Target, the flagellar protein FliL from Methylomarinum: MLLLIIAGGVAVFFIKDKSVLKGDGSEALGQQAHADENAEATAQEFIYYELEQPLRVNFPKGSSANLIEIRVAFLVDHEEAEEALEKHEPMIINNLLMTISAAGADKLKLTEGKNELRAKILEETGKVMKKMTGKNAVKEIFFTAFVMQ

Starting binder, a 69-residue minibinder: DEEIELIEKYYPEEVAFILAEVKKLEAAIAAADEDDPDARRKKERRQKQIQILLAILRFQYREVRKELQ

Modelled complex:
Amino acid sequence: MLLLIIAGGVAVFFIKDKSVLKGDGSEALGQQAHADENAEATAQEFIYYELEQPLRVNFPKGSSANLIEIRVAFLVDHEEAEEALEKHEPMIINNLLMTISAAGADKLKLTEGKNELRAKILEETGKVMKKMTGKNAVKEIFFTAFVMQ
Amino acid sequence: DEEIELIEKYYPEEVAFILAEVKKLEAAIAAADEDDPDARRKKERRQKQIQILLAILRFQYREVRKELQ
């Protein structure tokens, strides 16, 4: 059950996103997004960007873990969004470090807490992208590492 | 293969999506025009994309392994 909840959250998002993608190919997806994003999506494949630095947070004494290390990759639908992620990575990292710290070690050990963190990372990064580029092009996030000690 | 079969059992739709993305990138590499002056850059970019997708699959495999222990 726990495994399904973690991957189930990601799988449910992919199912919803895939049904949008299953229109008549990439054109259907591009047409359902904003006009600028439609033009970008029509011209390009899905793009994956992994943050170059891991997110490392130390937790206060008495927490159920001393530290956490998380690696994150983003799915965007156009090259300009990937470039913006790369350009603004330091700001994104700082915001995510605060988000992880606020979630707390006890919660992040639980599947529900990991799913909540995944949603928060998507939300916070989306806010940065909208602020910096005028639109939220971030479609999904993936963990590529999640280690608690 | 055994690793993919395990995560496919628990997350068939996500694994199928990621594998389809890998196959699209591999096909694009194979179809690349050698006369294109950007061919090396495009190939390297696509290979990097594949590595990220494989890293996602490796993470999913580790998570499934943890829950089965």
């Amino acid at each position: 059950m726990l495994l399904l909840i973690i991957a189930g959250g990601v799988a449910v998002f992919f199912i919803k996103d895939k049904s949008v993608l299953k229109g008549d190919g990439s054109e259907a997806l591009g047409q359902q997004a904003h006009a600028d994003e439609n033009a970008e999506a029509t011209a390009q494949e899905f793009i994956y960007y992994e943050l170059e630095q891991p997110l490392r947070v130390n937790f206060p004494k008495g927490s159920s873990a001393n530290l956490i290390e998380i690696r994150v990759a983003f799915l965007v639908d156009h090259e300009e969004a990937e470039e913006a992620l790369e350009k603004h990575e330091p700001m994104i990292i700082n915001n995510l470090l605060m988000t992880i710290s606020a979630a707390g070690a006890d919660k992040l050990k639980l599947t529900e807490g990991k799913n909540e963190l995944r949603a928060k990372i998507l939300e916070e990064t989306g806010k940065v992208m909208k602020k910096m580029t005028g639109k939220n092009a971030v479609k999904e996030i993936f963990f590529t590492a999640f280690v608690m000690q | 293969d055994e690793e993919i079969e395990l995560i496919e059992k628990y997350y068939p739709e996500e694994v199928a999506f990621i594998l389809a993305e890998v196959k699209k990138l591999e096909a694009a590499i194979a179809a690349a025009d050698e006369d294109d002056p950007d061919a090396r850059r495009k190939k390297e970019r696509r290979q990097k994309q594949i590595q990220i997708l494989l890293a996602i699959l490796r993470f999913q495999y580790r998570e499934v392994r943890k829950e089965l222990q």

The site on FliL centres on strands carrying I47 to E50, L75 and F142 to F146. Beside them are the loop residues E45 and F46, and helices bearing acidic E79 and E82 and basic K114 and R118. The binder faces this surface mainly with its second and third helices.

All structures and binding effects here are predictions, not laboratory measurements. Each round makes one or two swaps in the parent sequence, the best design up to that point.

## Round 1: position 14

What does E14G do in the binder's second helix?

Result: Computed binding goes down. Binder E14 rests against target F14, whereas the glycine variant has no reliably predicted placement. Glycine removes the side chain and tends to loosen helices, and either could be responsible.

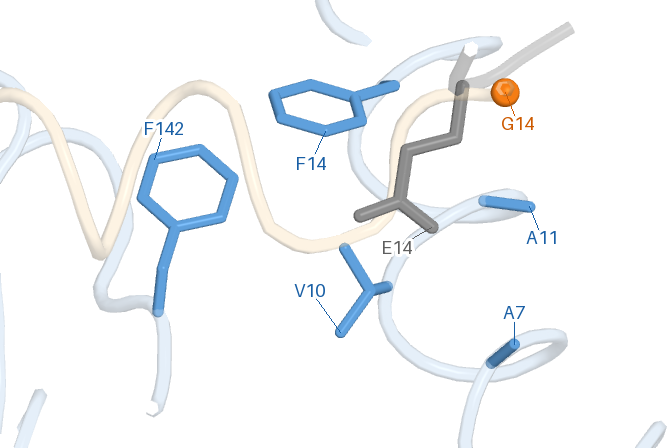
E14G overlaid on the earlier pose near target A11, F14 and F142, with the old side chain gray, the new one orange and the target blue. Here and below, any dashes link polar atoms that lie close in one sampled model; only those that persist from model to model count as bonds in the text.

## Round 2: position 56

How does I56V, in the third helix, compare with the parent sequence?

Result: Computed binding is about the same, and the swap is not kept. Valine is a carbon smaller than isoleucine but still meets target F142. The binder shifts, and its E21 comes to lie against target Y48. Either branched hydrophobic residue seems to serve.

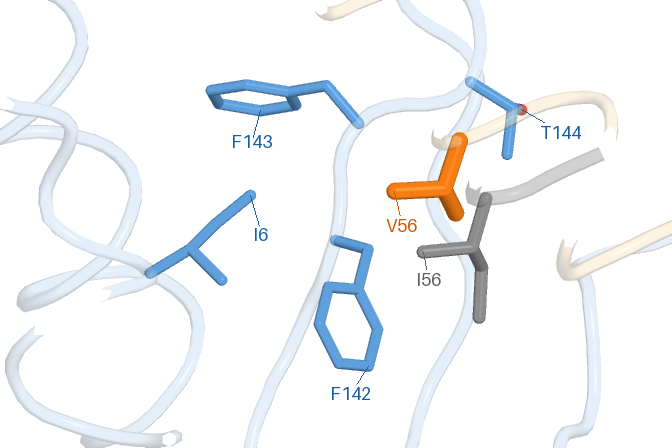
I56V beside target F142, F143 and T144.

## Round 3: positions 56 and 59

What happens when I56V is combined with F59Y?

Result: The pair is computed to be favorable, and both swaps enter the parent sequence. Binder V56 stays on target F142, while Y59, like the phenylalanine before it, lies across target F143, T144 and F146. Binder E14 gains a salt bridge to target R118, and E21 settles against target Y48.

Since I56V alone is neutral, the gain probably comes from tyrosine, at least alongside V56. It keeps the ring and adds a hydroxyl, which may suit a hydrophobic patch with a charged rim.

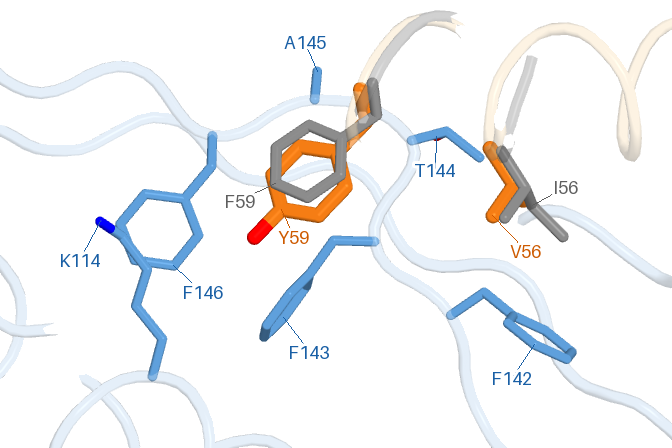
F59Y and I56V with target K114 and F142 to F146.

## Round 4: position 49

What follows from Q49G in the third helix?

Result: Computed binding goes up, and G49 is carried forward. Binder Q49 lies against target I47 and Y48 and hydrogen-bonds to the Y48 backbone; glycine only grazes Y48. Elsewhere, binder L25 now reaches target E45 and Y48, and R41 pairs with target E79, while binder R45 loses its bridge to target E82.

Removing the glutamine may let the surrounding surfaces fit together better, outweighing the lost hydrogen bond.

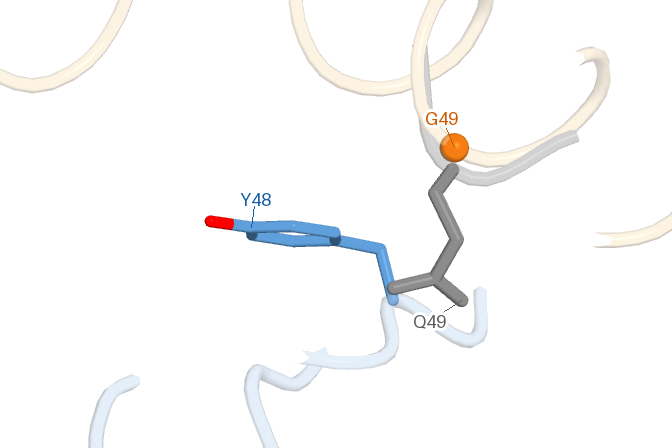
Q49G at target Y48, with the old binder overlaid on the new pose.

## Round 5: position 14

Does the predicted binding change with E14Q?

Result: It hardly moves, and E14 stays. The neutral amide gives up the salt bridge to target R118 and rests on target F14. As the binder shifts, its E67 gains a hydrogen bond to target T111. The charge appears dispensable, so glycine's earlier cost more likely reflects a missing side chain or a looser helix.

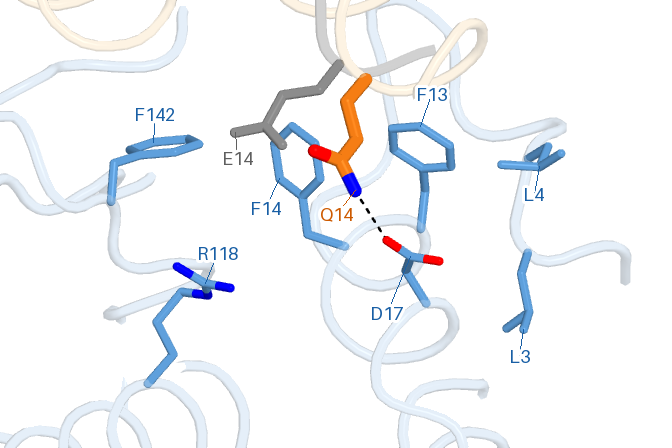
E14Q among target F13, F14, D17 and R118.

## Round 6: position 45

What is the effect of R45N in the third helix?

Result: The variant is expected to be a far weaker binder and is dropped. Binder R45 lies along target I47 and E79 and forms a salt bridge with E79. Asparagine still touches I47 but offers E79 only a hydrogen bond.

The binder moves, and its K48 pairs with target E82, but its F17, E21 and L25 lose packing against target L75, Y48 and E45, respectively. A short side chain may be unable to span this gap without disturbing the second helix's fit.

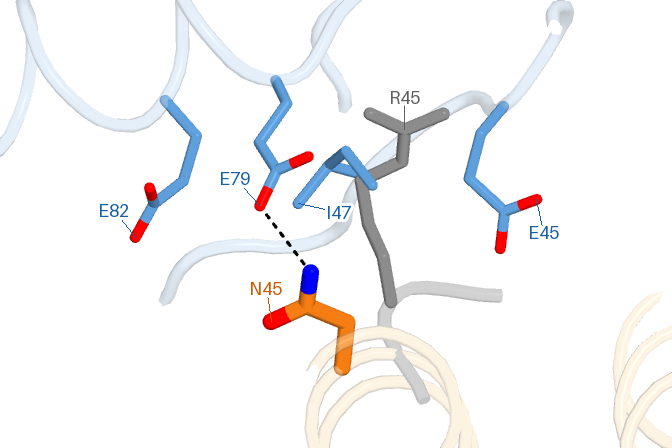
R45N with target E45, I47, E79 and E82.

## Round 7: positions 12 and 17

How do P12Q and F17V fare together in the second helix?

Result: The predicted effect is negative, so neither is kept. Binder position 12 has no lasting contact with either residue. Binder F17 lies against target F46 and L75, whereas valine meets target L29 instead. In the shifted pose, binder E21 and L25 also lose some packing.

Losing a large ring from a hydrophobic patch is a plausible cause, but replacing proline could alter the helix too, and neither swap is tested alone.

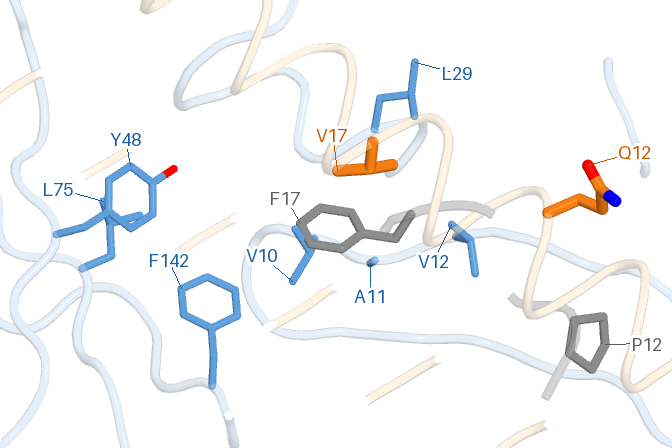
F17V and P12Q, with target L29, Y48 and L75 among the residues shown.

## Round 8: position 46

What does the charge reversal R46D do?

Result: It gives a poorer predicted binder, and R46 stays. Binder R46 lies against target E45 in a salt bridge, while aspartate makes no stable contact. The pose changes, taking binder L25 off target E45 and Y48 and separating R41 from target E79. A short acid probably suits this acidic edge poorly.

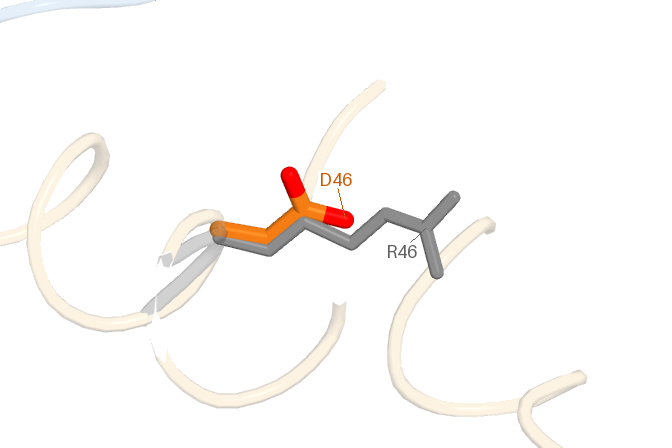
R46D, with the old binder overlaid on the new pose and no target residue near enough to show.

## Round 9: position 60

How does the binder respond to Q60Y in its third helix?

Result: The variant is a better predicted binder and becomes the parent sequence. Neither residue at position 60 holds a lasting contact with the target. The binder shifts, however, so that its Y59 hydrogen-bonds to target R118 and its E63 lies against target K114. Binder R62 loses a hydrogen bond to the backbone of target T144.

The benefit seems indirect, and the contacts do not show how tyrosine brings it about.

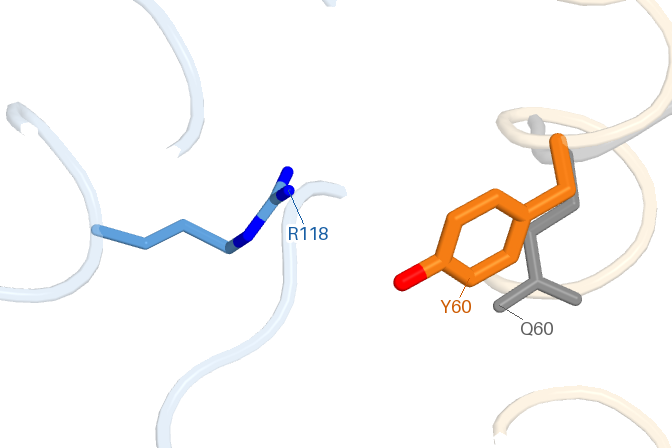
Q60Y near target R118.

## Round 10: positions 45 and 49

What comes of pairing R45M with G49A?

Result: Computed binding stays level, and the pair is set aside. Binder M45 loses the salt bridge and only brushes target E45 and E79. Binder A49 makes fuller contact with target Y48 than glycine does, while L25 leaves that ring as the pose shifts.

The swaps may offset each other. Still, a long uncharged residue is tolerated at 45 in this setting, suggesting that asparagine's penalty involves more than lost charge.

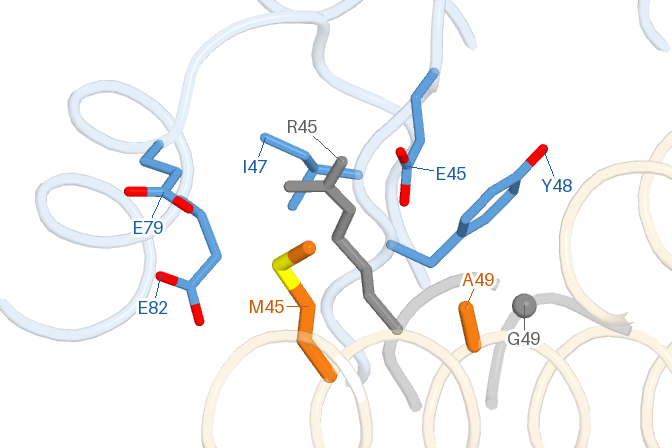
R45M and G49A with target E45, I47, Y48 and E79.

## Round 11: position 45

And what about R45K on its own?

Result: The predicted effect is neutral, and arginine remains. With the binder shifted, lysine no longer lies along target I47 but forms salt bridges with target E79 and E82. Length is the feature shared by every residue tolerated here.

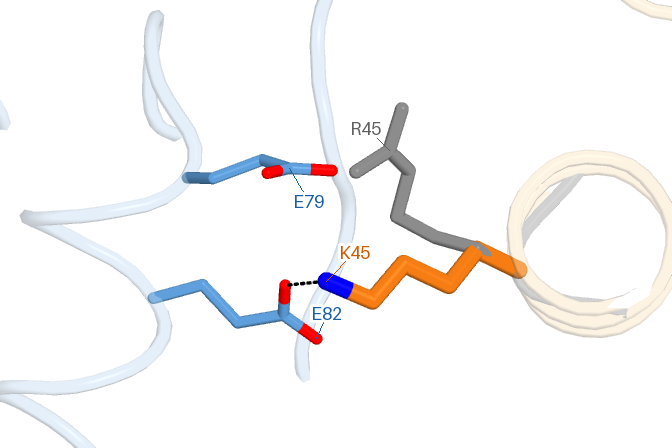
R45K with target E79 and E82, the old binder overlaid on the new pose.

## Round 12: position 7

Does I7V, in the first helix, make a difference?

Result: Predicted binding is essentially unchanged, and I7 is retained. The pose shifts, but neither residue stays in contact with the target, which probably explains the indifference.

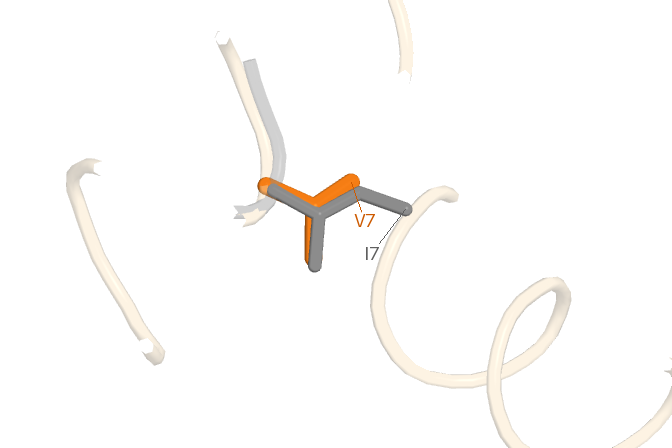
I7V, with the old binder overlaid on the new pose and no target residue close enough to draw.

## Round 13: position 18

What does I18L bring to the second helix?

Result: No clear change in computed binding appears, so the swap is left out. Binder I18 has no consistent target contact, and leucine just skims target F142. Binder R45 also gains a salt bridge to target E45. Both additions seem too marginal to count.

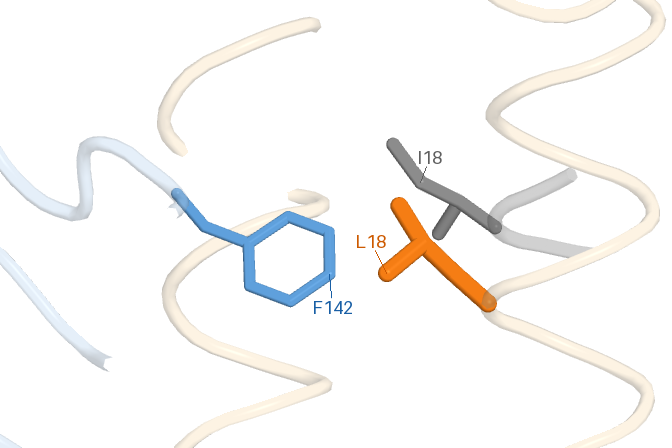
I18L near target F142.

## Round 14: position 25

How does L25R play out in the second helix?

Result: The variant is expected to bind about as well as the parent sequence, which stands. Binder L25 rests on target E45 and Y48. Arginine keeps the Y48 contact, plausibly through its long stem, and hydrogen-bonds to the backbone of target F46. Meanwhile the binder shifts and its F17 leaves target L75, so gains and losses may cancel.

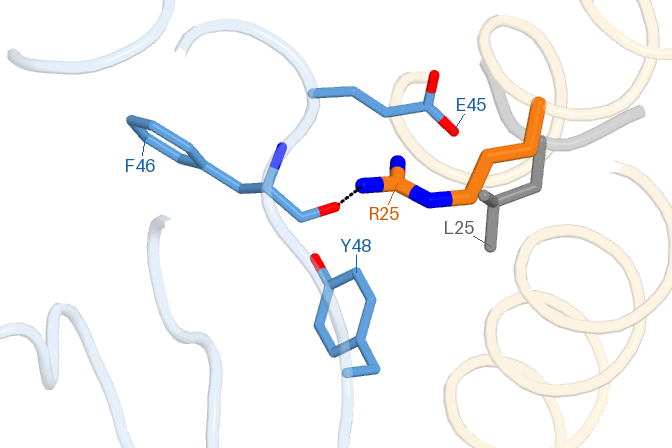
L25R with target E45, F46 and Y48.

## Round 15: position 63

What happens with E63Q in the third helix?

Result: Computed binding holds steady, and E63 stays. Binder E63 both lies against target K114 and forms a salt bridge with it; glutamine keeps only the packing. The charge pair seems to add little, as is common where water competes for charged groups.

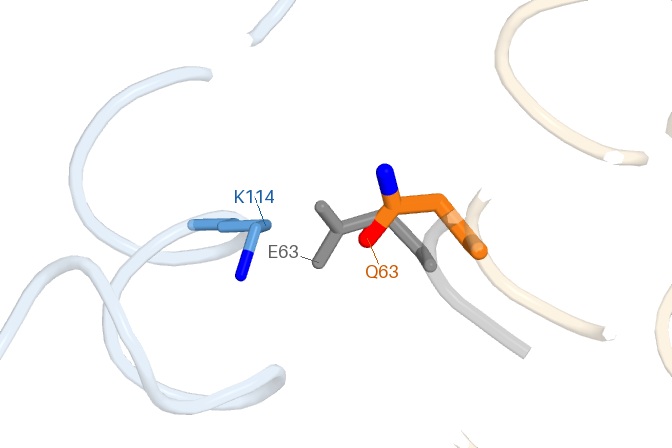
E63Q beside target K114.

## Round 16: positions 52 and 59

Where do I52V and Y59F together leave the design?

Result: The pair is computed to be roughly neutral and is not adopted. Binder I52 spans target Y48, Y49 and E50, while valine reaches only Y48. Binder F59 keeps target F143 and F146 but loses the T144 contact and the hydrogen bond to R118.

In this setting the hydroxyl appears optional, so tyrosine's earlier advantage may depend on its surroundings.

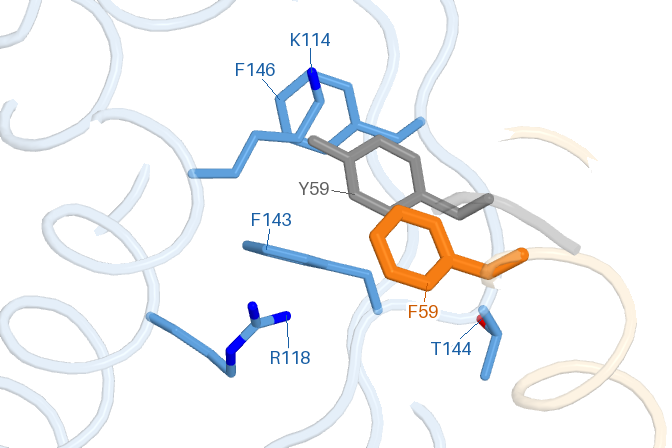
Y59F with target R118, F143, T144 and F146.

## Round 17: positions 46 and 59

What is the outcome when R46D accompanies Y59W?

Result: The combination is computed to be unfavorable and is discarded. Binder D46 again loses the bridge to target E45, although binder K42 and R45 pair with E45 in the shifted pose. Binder W59 covers target F143 to F146 but has no hydrogen bond to R118.

R46D lowers predicted binding by itself, so tryptophan cannot be blamed; it simply fails to rescue the variant.

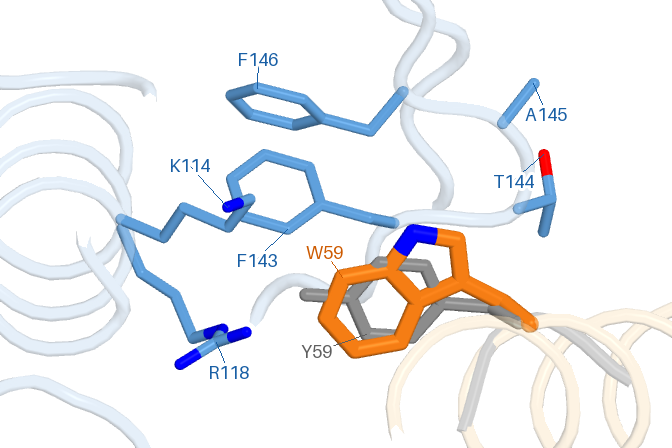
Y59W with target R118 and F143 to F146, the old binder overlaid on the new pose.

## What the target wants

The best design comes from round 9 and carries Q49G, I56V, F59Y and Q60Y. It is expected to be a far stronger binder than the start, and its interface is modelled with confidence.

Final sequence: DEEIELIEKYYPEEVAFILAEVKKLEAAIAAADEDDPDARRKKERRQKGIQILLAVLRYYYREVRKELQ

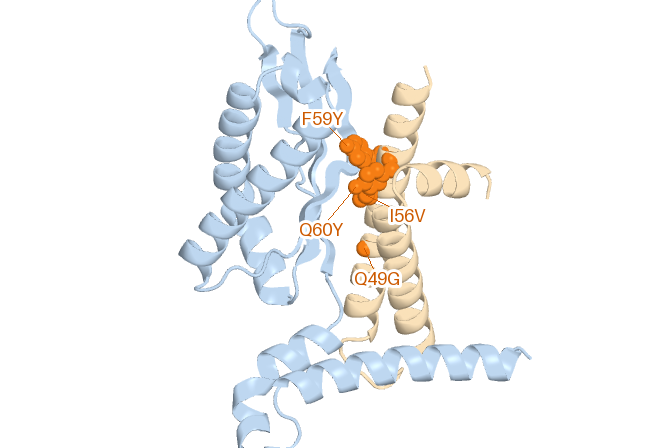
The final complex, with the target pale blue, the binder pale orange and side chains changed from the start as orange spheres.

The predictions favor hydrophobic cover over the target's strands. Binder F17 meets target L75, while E21, L25, I52 and L53 gather around target Y48. Binder A55 sits on target T144, valine or isoleucine at 56 on target F142, and an aromatic ring at 59 on target F143 and F146. Tyrosine at 59 also reaches target R118. Glycine is preferred to glutamine at binder position 49, and tyrosine to glutamine at 60, both apparently through indirect effects.

At the acidic edge, the predictions favor long, basic side chains: binder R41 and R45 face target E79, and R46 faces target E45. Lysine also serves at 45, as does methionine when paired with A49. The binder's negative charges at 14 and 63 seem optional.

The swaps to avoid, by these predictions, are asparagine at binder position 45 above all, then aspartate at 46, glycine at 14, and the combination of P12Q with F17V.